Scientist: This site on a rhodanese-related sulfurtransferase from Aerococcaceae mixes greasy side chains with arginines, lysines and polar groups. How does a small binder cover the first kind while satisfying the second?

The target is: MEATISIQELYQKTQEGPLNIIDVRSKEEYGEGHIPGSKNLPLNELPKKYTTLSPHEDYYLVCHSSGRSKRAYQFLSKMNYNVTYATTGVPSWPGSLATD

The starting 78-residue minibinder is: NSNLSPRERRERLIYRYMLGAAEFIREVLQDPEIPEYLKRPMREFLRLVEAGGDPEELLKFGERIIKDVFDWMDRQGQ

Co-folded model of the target and the binder:
Amino acid sequence: MEATISIQELYQKTQEGPLNIIDVRSKEEYGEGHIPGSKNLPLNELPKKYTTLSPHEDYYLVCHSSGRSKRAYQFLSKMNYNVTYATTGVPSWPGSLATD
Amino acid sequence: NSNLSPRERRERLIYRYMLGAAEFIREVLQDPEIPEYLKRPMREFLRLVEAGGDPEELLKFGERIIKDVFDWMDRQGQ
């Protein structure tokens, strides 16, 4: 079974303490508005840059909807990272979004 | 493992990481939406992994293949 989370559940978790949220959208999309405290790691950079993540941390993956984050989840899971992906995307975030 | 040179240790580490890429690629190959021109190199990659190909070359090949499918996904707007 895939490890998934709703955007609403993710939002509640951020209210309980800091989380490692990775936004796999493009740099441009991230700059237009993103979940506060999230880091941008565009999907097409992931094959080379995934080693910047720690295999001992838990990561939550988000994108515009769920397609890119699901693929990132599949890739990172096979590389033995601890990942969960959101079933909806950044537009569904109930809080304020940050900008650059 | 303690008897391996630093080069041999690195090769084994890269090869283990490449097996994760192979598992991911097997999953992607099952998706009918992925164009055939992206799948052909994926099948060749899997053949070379099974044959025990050079870990450094397989790493570069796998990275290119996976980047190409991710670039294709970005163009689909998902």

Colleague: It presents two helices and nearby loops, and each round tests replacements in the template, the best binder so far. All structures and outcomes here are computed, with no experimental confirmation.

Scientist: Take phenylalanine 24 to leucine, glutamate 63 to glutamine and aspartate 71 to threonine. In the binder's first helix, Phe24 rests on the target's Gln74, Phe75 and Lys78. In its third, Glu63 touches the target's Lys48, and Asp71 hydrogen-bonds to the target's Asn44.

Colleague: Predicted affinity decreases sharply. Leu24 reaches only Phe75, Gln63 shifts to the target's Pro47, and Thr71 loses the hydrogen bond. Any of these could contribute.

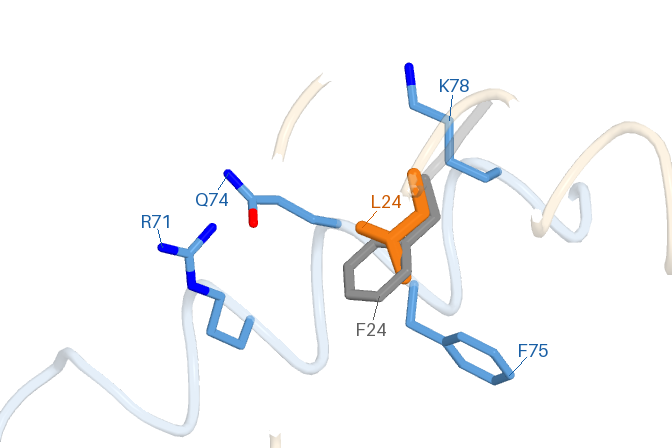
Phenylalanine 24 to leucine beside the target's Gln74, Phe75 and Lys78, with the old side chain gray, the new one orange and target residues blue. In every panel, a dashed line is a polar contact in that particular model; the text goes by what most predictions agree on, which may be fewer bonds.

Scientist: What about glycine 20 to leucine, glutamate 23 to aspartate and phenylalanine 45 to alanine? Gly20 grazes the target's Lys78 and Met79, Glu23 leans on that lysine, and Phe45, in the second helix, has no lasting target contact.

Colleague: The trio comes out behind in the prediction. Leu20 meets Met79 and Asp23 still touches Lys78, so the contacts offer no clear explanation.

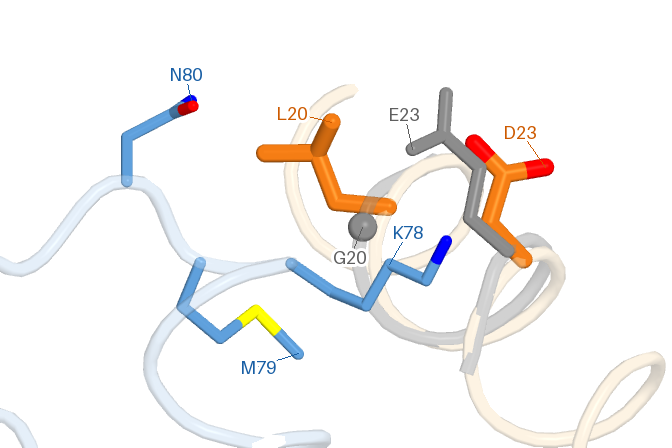
Glycine 20 to leucine and glutamate 23 to aspartate, near the target's Lys78 and Met79.

Scientist: And glycine 20 to leucine alone, at that same glancing contact?

Colleague: It is expected to reduce affinity. Leu20 again meets the target's Met79, while the binder's Glu27 loses its hydrogen bond and packing with the target's Gln74. Perhaps the added bulk crowds a close approach, which could account for the previous round too.

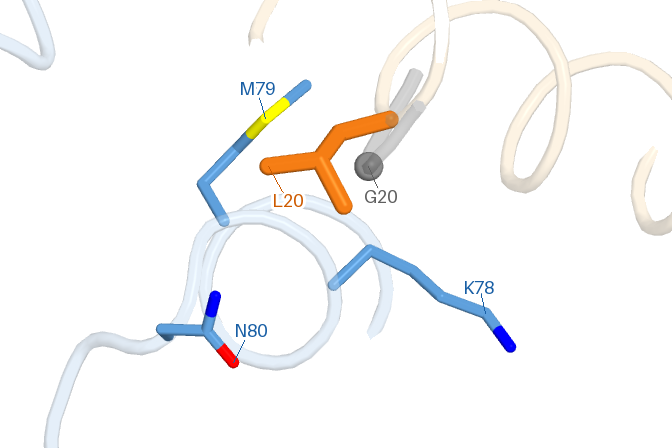
Glycine 20 to leucine, with the target's Lys78, Met79 and Asn80.

Scientist: Consider alanine 21 to aspartate, isoleucine 66 to leucine and phenylalanine 70 to tyrosine. Ala21 brushes the target's Met79. On the third helix, Ile66 and Phe70 both cover the target's Pro47 and Phe75, and Phe70 also reaches Leu43, Asn44 and Leu46.

Colleague: This is computed to be very unfavorable, with no reliable binding arrangement. A charge and a hydroxyl may both be costly to bury against nonpolar surface, though neither is tested alone.

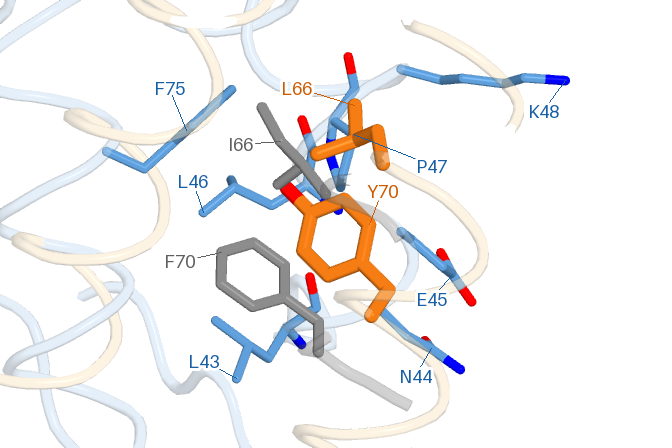
Phenylalanine 70 to tyrosine and isoleucine 66 to leucine, overlaid on the template's pose near the target's Leu43, Pro47 and Phe75.

Scientist: How about phenylalanine 24 to tryptophan, glutamate 63 to isoleucine and lysine 67 to serine? Phe24 covers the target's Gln74, Phe75 and Lys78, Glu63 touches its Lys48, and Lys67 skims its Asn44 and Pro47.

Colleague: Predicted affinity decreases. Ile63 and Ser67 keep similar contacts, but Trp24 misses Lys78, and the binder's Glu27 leaves Gln74. The larger ring may fit less well.

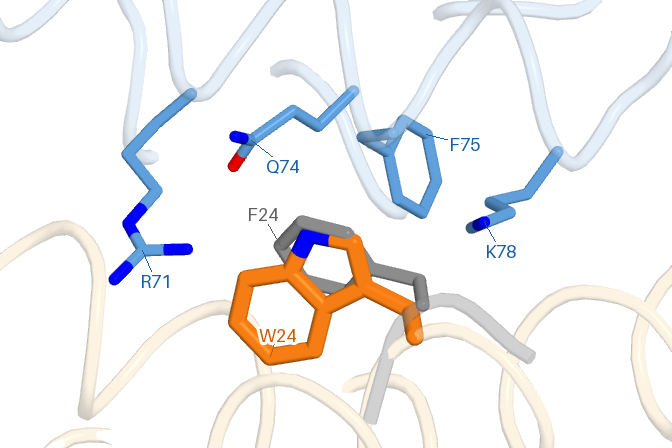
Phenylalanine 24 to tryptophan, facing the target's Gln74, Phe75 and Lys78.

Scientist: Now phenylalanine 24 to tyrosine, aspartate 31 to asparagine and aspartate 74 to lysine. Phe24 has those same partners, while the loop residue Asp31 and the third helix's Asp74 form salt bridges with the target's Arg71 and Arg68, respectively.

Colleague: The variant falls far behind in the prediction and finds no dependable pose. Removing two acids and putting a positive charge near arginine plausibly hurts, so the tyrosine cannot be judged separately.

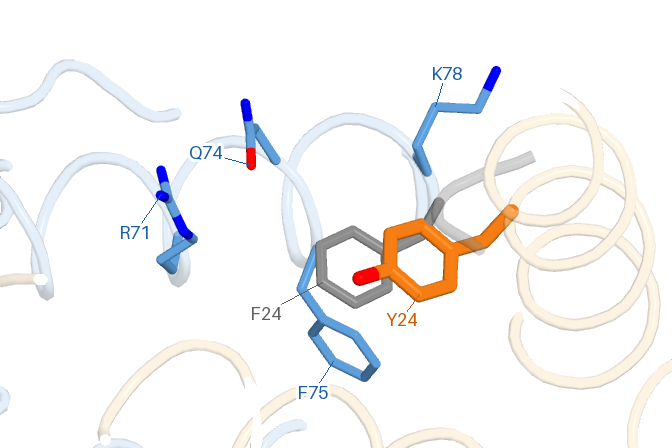
Phenylalanine 24 to tyrosine, with the target's Arg71, Gln74, Phe75 and Lys78.

Scientist: What follows from glutamate 23 to leucine, aspartate 31 to histidine and phenylalanine 70 to tyrosine? Glu23 touches the target's Lys78, Asp31 pairs with its Arg71, and Phe70 covers the patch around its Leu43 and Pro47.

Colleague: A large drop in affinity is predicted, and the placement is uncertain. Tyr70 and the loss of Asp31 each recur from earlier rounds, making both suspects without isolating either.

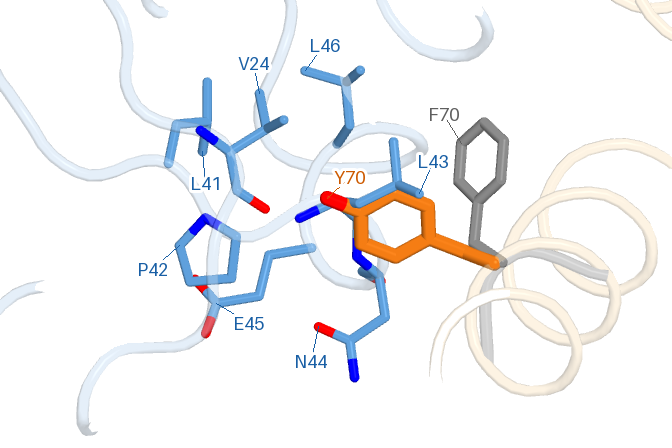
Phenylalanine 70 to tyrosine, superimposed on the template's pose beside the target's Leu43, Asn44 and Leu46.

Scientist: Take glycine 20 to leucine, glutamate 27 to proline and isoleucine 34 to valine. Gly20 grazes the target's Lys78 and Met79, Glu27 bonds to its Gln74 and Lys78, and Ile34, in a loop, just reaches its Arg71.

Colleague: These are expected to reduce affinity greatly, and no convincing complex emerges. Proline removes the acid and probably disturbs the helix, adding to the cost of Leu20.

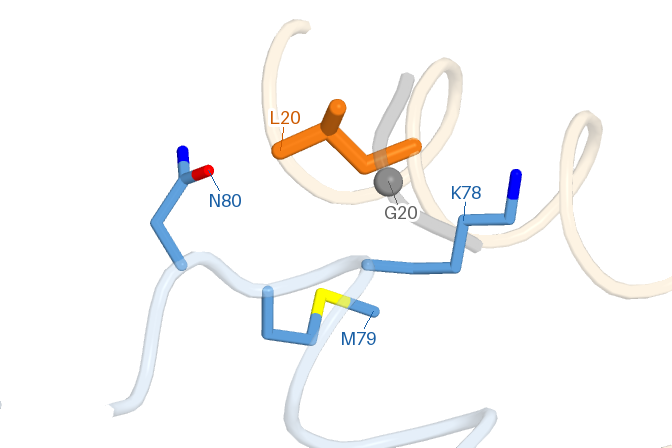
Glycine 20 to leucine next to the target's Lys78, Met79 and Asn80.

Scientist: And glutamine 78 to tryptophan? This terminal residue makes a backbone hydrogen bond with the target's Ser65.

Colleague: Predicted affinity is essentially unchanged, so the template stays. Trp78 lies on the target's Gly67 and makes a backbone hydrogen bond with its Arg68, apparently an even trade.

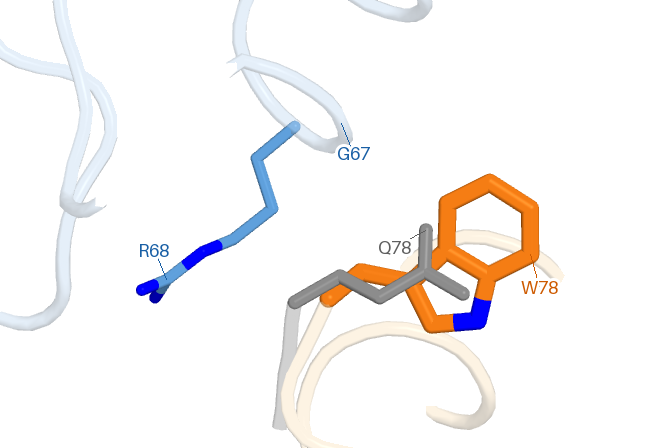
Glutamine 78 to tryptophan by the target's Gly67 and Arg68.

Scientist: What about methionine 73 to alanine? Met73, on the third helix, lies against the target's Leu43 and Arg71.

Colleague: It comes out ahead in the prediction and enters the template. Ala73 makes only faint contact, but the binder's Glu33 and Glu63 gain salt bridges to the target's Arg71 and Lys48. The smaller side chain may let the partners settle differently.

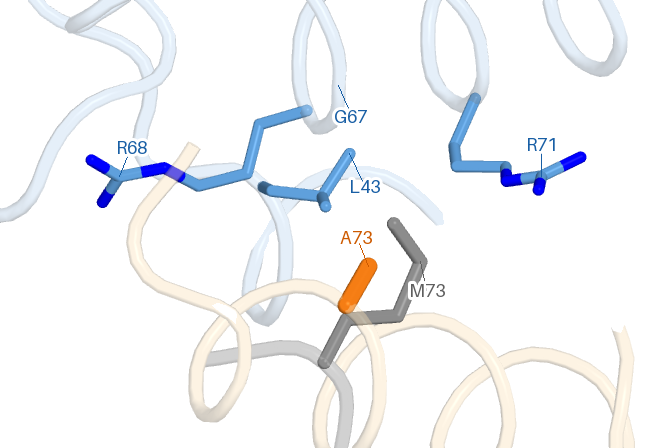
Methionine 73 to alanine near the target's Leu43, Arg68 and Arg71.

Scientist: Next, phenylalanine 24 to serine, at the contact with the target's Gln74, Phe75 and Lys78.

Colleague: Predicted affinity decreases steeply. Ser24 touches only Lys78, and both new salt bridges disappear. This single replacement suggests that the ring's cover of Phe75 helps seat the whole binder.

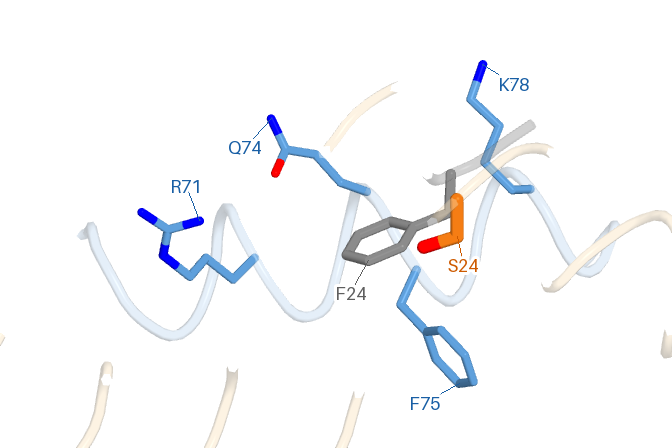
Phenylalanine 24 to serine opposite the target's Gln74, Phe75 and Lys78.

Scientist: Consider tyrosine 15 to glutamate, glutamate 63 to leucine and aspartate 74 to methionine. Tyr15, on the first helix, has no steady partner, while Glu63 and Asp74 pair with the target's Lys48 and Arg68.

Colleague: Together they are expected to enhance affinity greatly, and all three join the template. Leu63 covers the target's Pro47, Tyr50 and Phe75, and Met74 meets its Ser26, Leu43 and Asn44. Glu15 makes no steady contact, but the binder's Tyr17 gains a hydrogen bond to the target's Tyr81. Broader packing seems to outweigh two salt bridges, though no replacement earns individual credit.

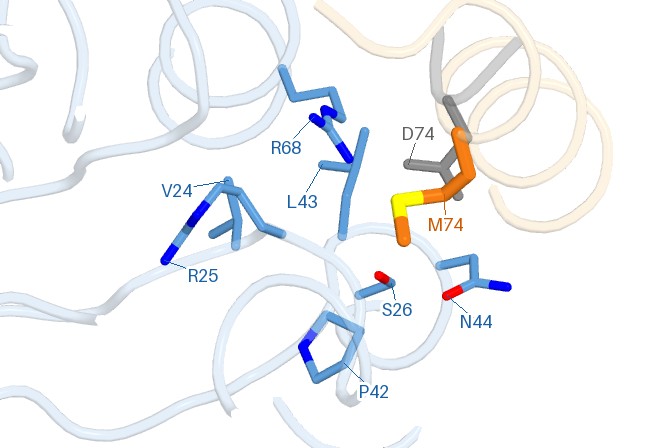
Aspartate 74 to methionine among the target's Ser26, Leu43, Asn44 and Arg68.

Scientist: And phenylalanine 24 to glutamine, where the ring still covers the target's Gln74, Phe75 and Lys78?

Colleague: That is computed to be strongly unfavorable, leaving no trustworthy pose. Glutamine is longer than serine but still polar, and presumably cannot substitute for the ring's flat, nonpolar face.

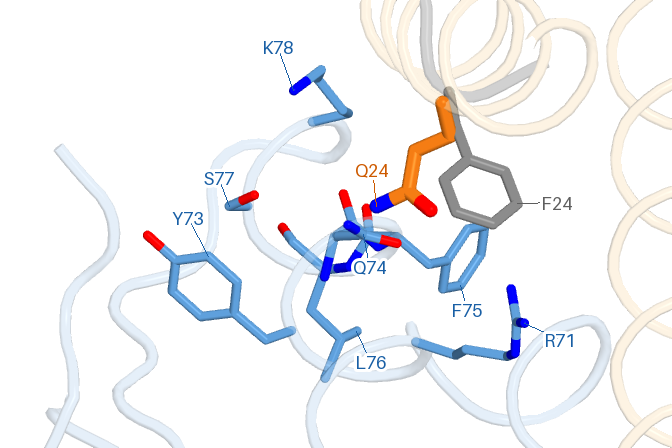
Phenylalanine 24 to glutamine, placed on the template's pose by the target's Gln74, Phe75 and Lys78.

Scientist: How about phenylalanine 70 to leucine? Phe70 now touches the target's Leu43, Asn44, Pro47, Arg71 and Phe75.

Colleague: The prediction is about level, and the template keeps Phe70. Leu70 retains Leu43, Asn44 and Pro47, while the binder's Met74 picks up the target's Arg25 and Pro42. Nonpolar bulk seems sufficient here.

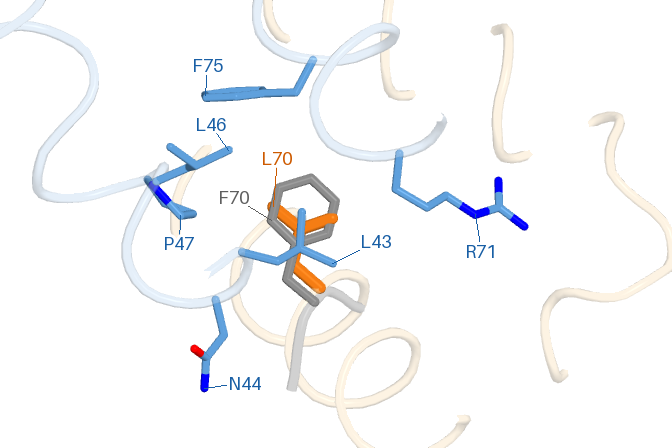
Phenylalanine 70 to leucine amid the target's Leu43, Asn44, Pro47 and Phe75.

Scientist: And glutamate 27 to aspartate? Glu27 rests on the target's Gln74 and forms a salt bridge with its Lys78.

Colleague: Expected affinity hardly moves, and Glu27 stays. Asp27 loses Gln74 but keeps the salt bridge, suggesting that charge matters more than length.

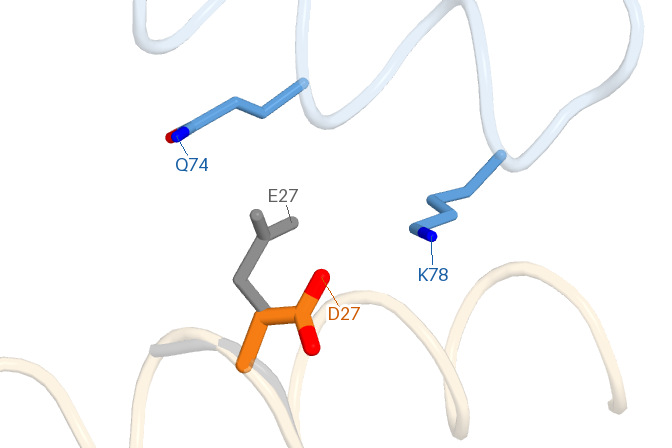
Glutamate 27 to aspartate beside the target's Gln74 and Lys78.

Scientist: What of glutamate 15 to tyrosine, leucine 63 to glutamate and alanine 73 to glutamate? Glu15 has no steady partner, Leu63 covers the target's Pro47, Tyr50 and Phe75, and Ala73 skims its Leu43, Arg68 and Arg71.

Colleague: The set comes out behind in the prediction. Glu73 pairs with Arg71, but the binder's Glu33 loses that pairing. Glu63 scarcely reaches Pro47, and the binder's Tyr17 loses its bond to the target's Tyr81. Lost packing probably contributes, with the salt bridge merely exchanged.

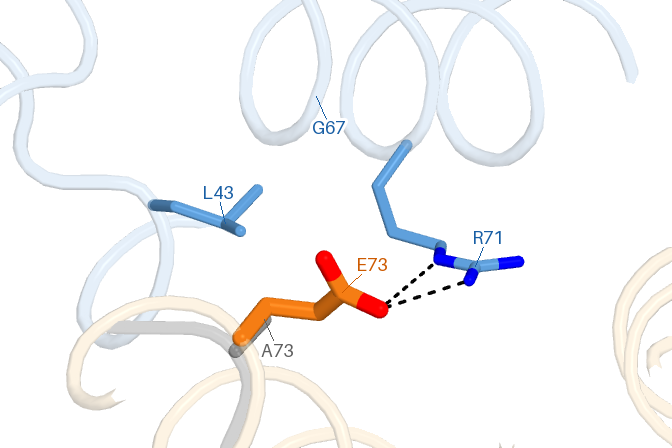
Alanine 73 to glutamate near the target's Leu43, Gly67 and Arg71.

Scientist: Take tyrosine 17 to phenylalanine, glutamate 33 to isoleucine and lysine 67 to histidine. Tyr17 lies on the target's Tyr50, Thr51 and Met79 and bonds to its Tyr81. Glu33 pairs with its Arg71, and Lys67 touches its Pro47.

Colleague: Predicted affinity decreases heavily, with no well-defined pose. Losing both a hydrogen-bonding hydroxyl and an acid could explain it, but their shares are unknown.

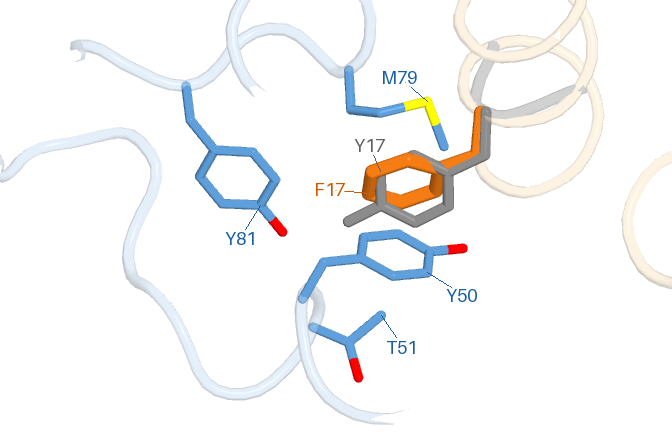
Tyrosine 17 to phenylalanine, laid over the template's pose with the target's Tyr50, Thr51, Met79 and Tyr81.

Scientist: Which design ranks highest overall?

Colleague: The template with Glu15, Leu63, Ala73 and Met74, which is predicted to bind far better than the start.

Its sequence is: NSNLSPRERRERLIERYMLGAAEFIREVLQDPEIPEYLKRPMREFLRLVEAGGDPEELLKFGLRIIKDVFDWAMRQGQ

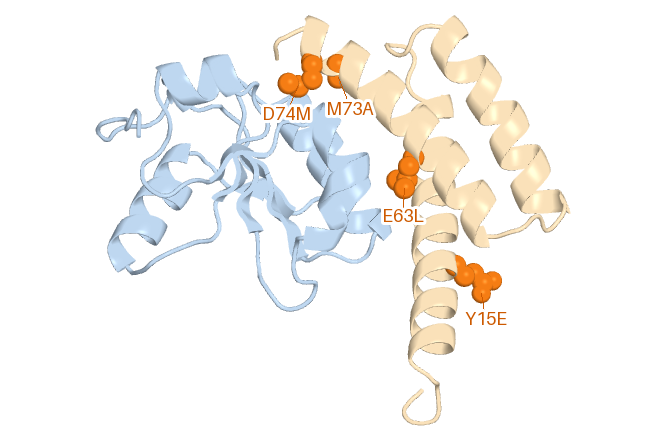
The final complex, with the target pale blue, the binder pale orange and side chains that differ from the start as orange spheres.

Scientist: So what does this target want from a binder?

Colleague: The predictions favor nonpolar cover over the target's Leu43, Pro47, Tyr50 and Phe75. In the binder, that means Phe24, Ile66 and either phenylalanine or leucine at 70, with Leu63 and Met74 supported as part of a group. Around them, the favored design has Tyr17 bonding to the target's Tyr81, an acid at 27 for its Lys78, and acids at 31 and 33 for its Arg71. Small residues are preferred at binder positions 20 and 73, while 78 accepts tryptophan. The clearest things to avoid are serine or glutamine at 24 and leucine at 20. Tyrosine at 70, proline at 27 and removal of the loop acids are also suspect, though tested only in combinations.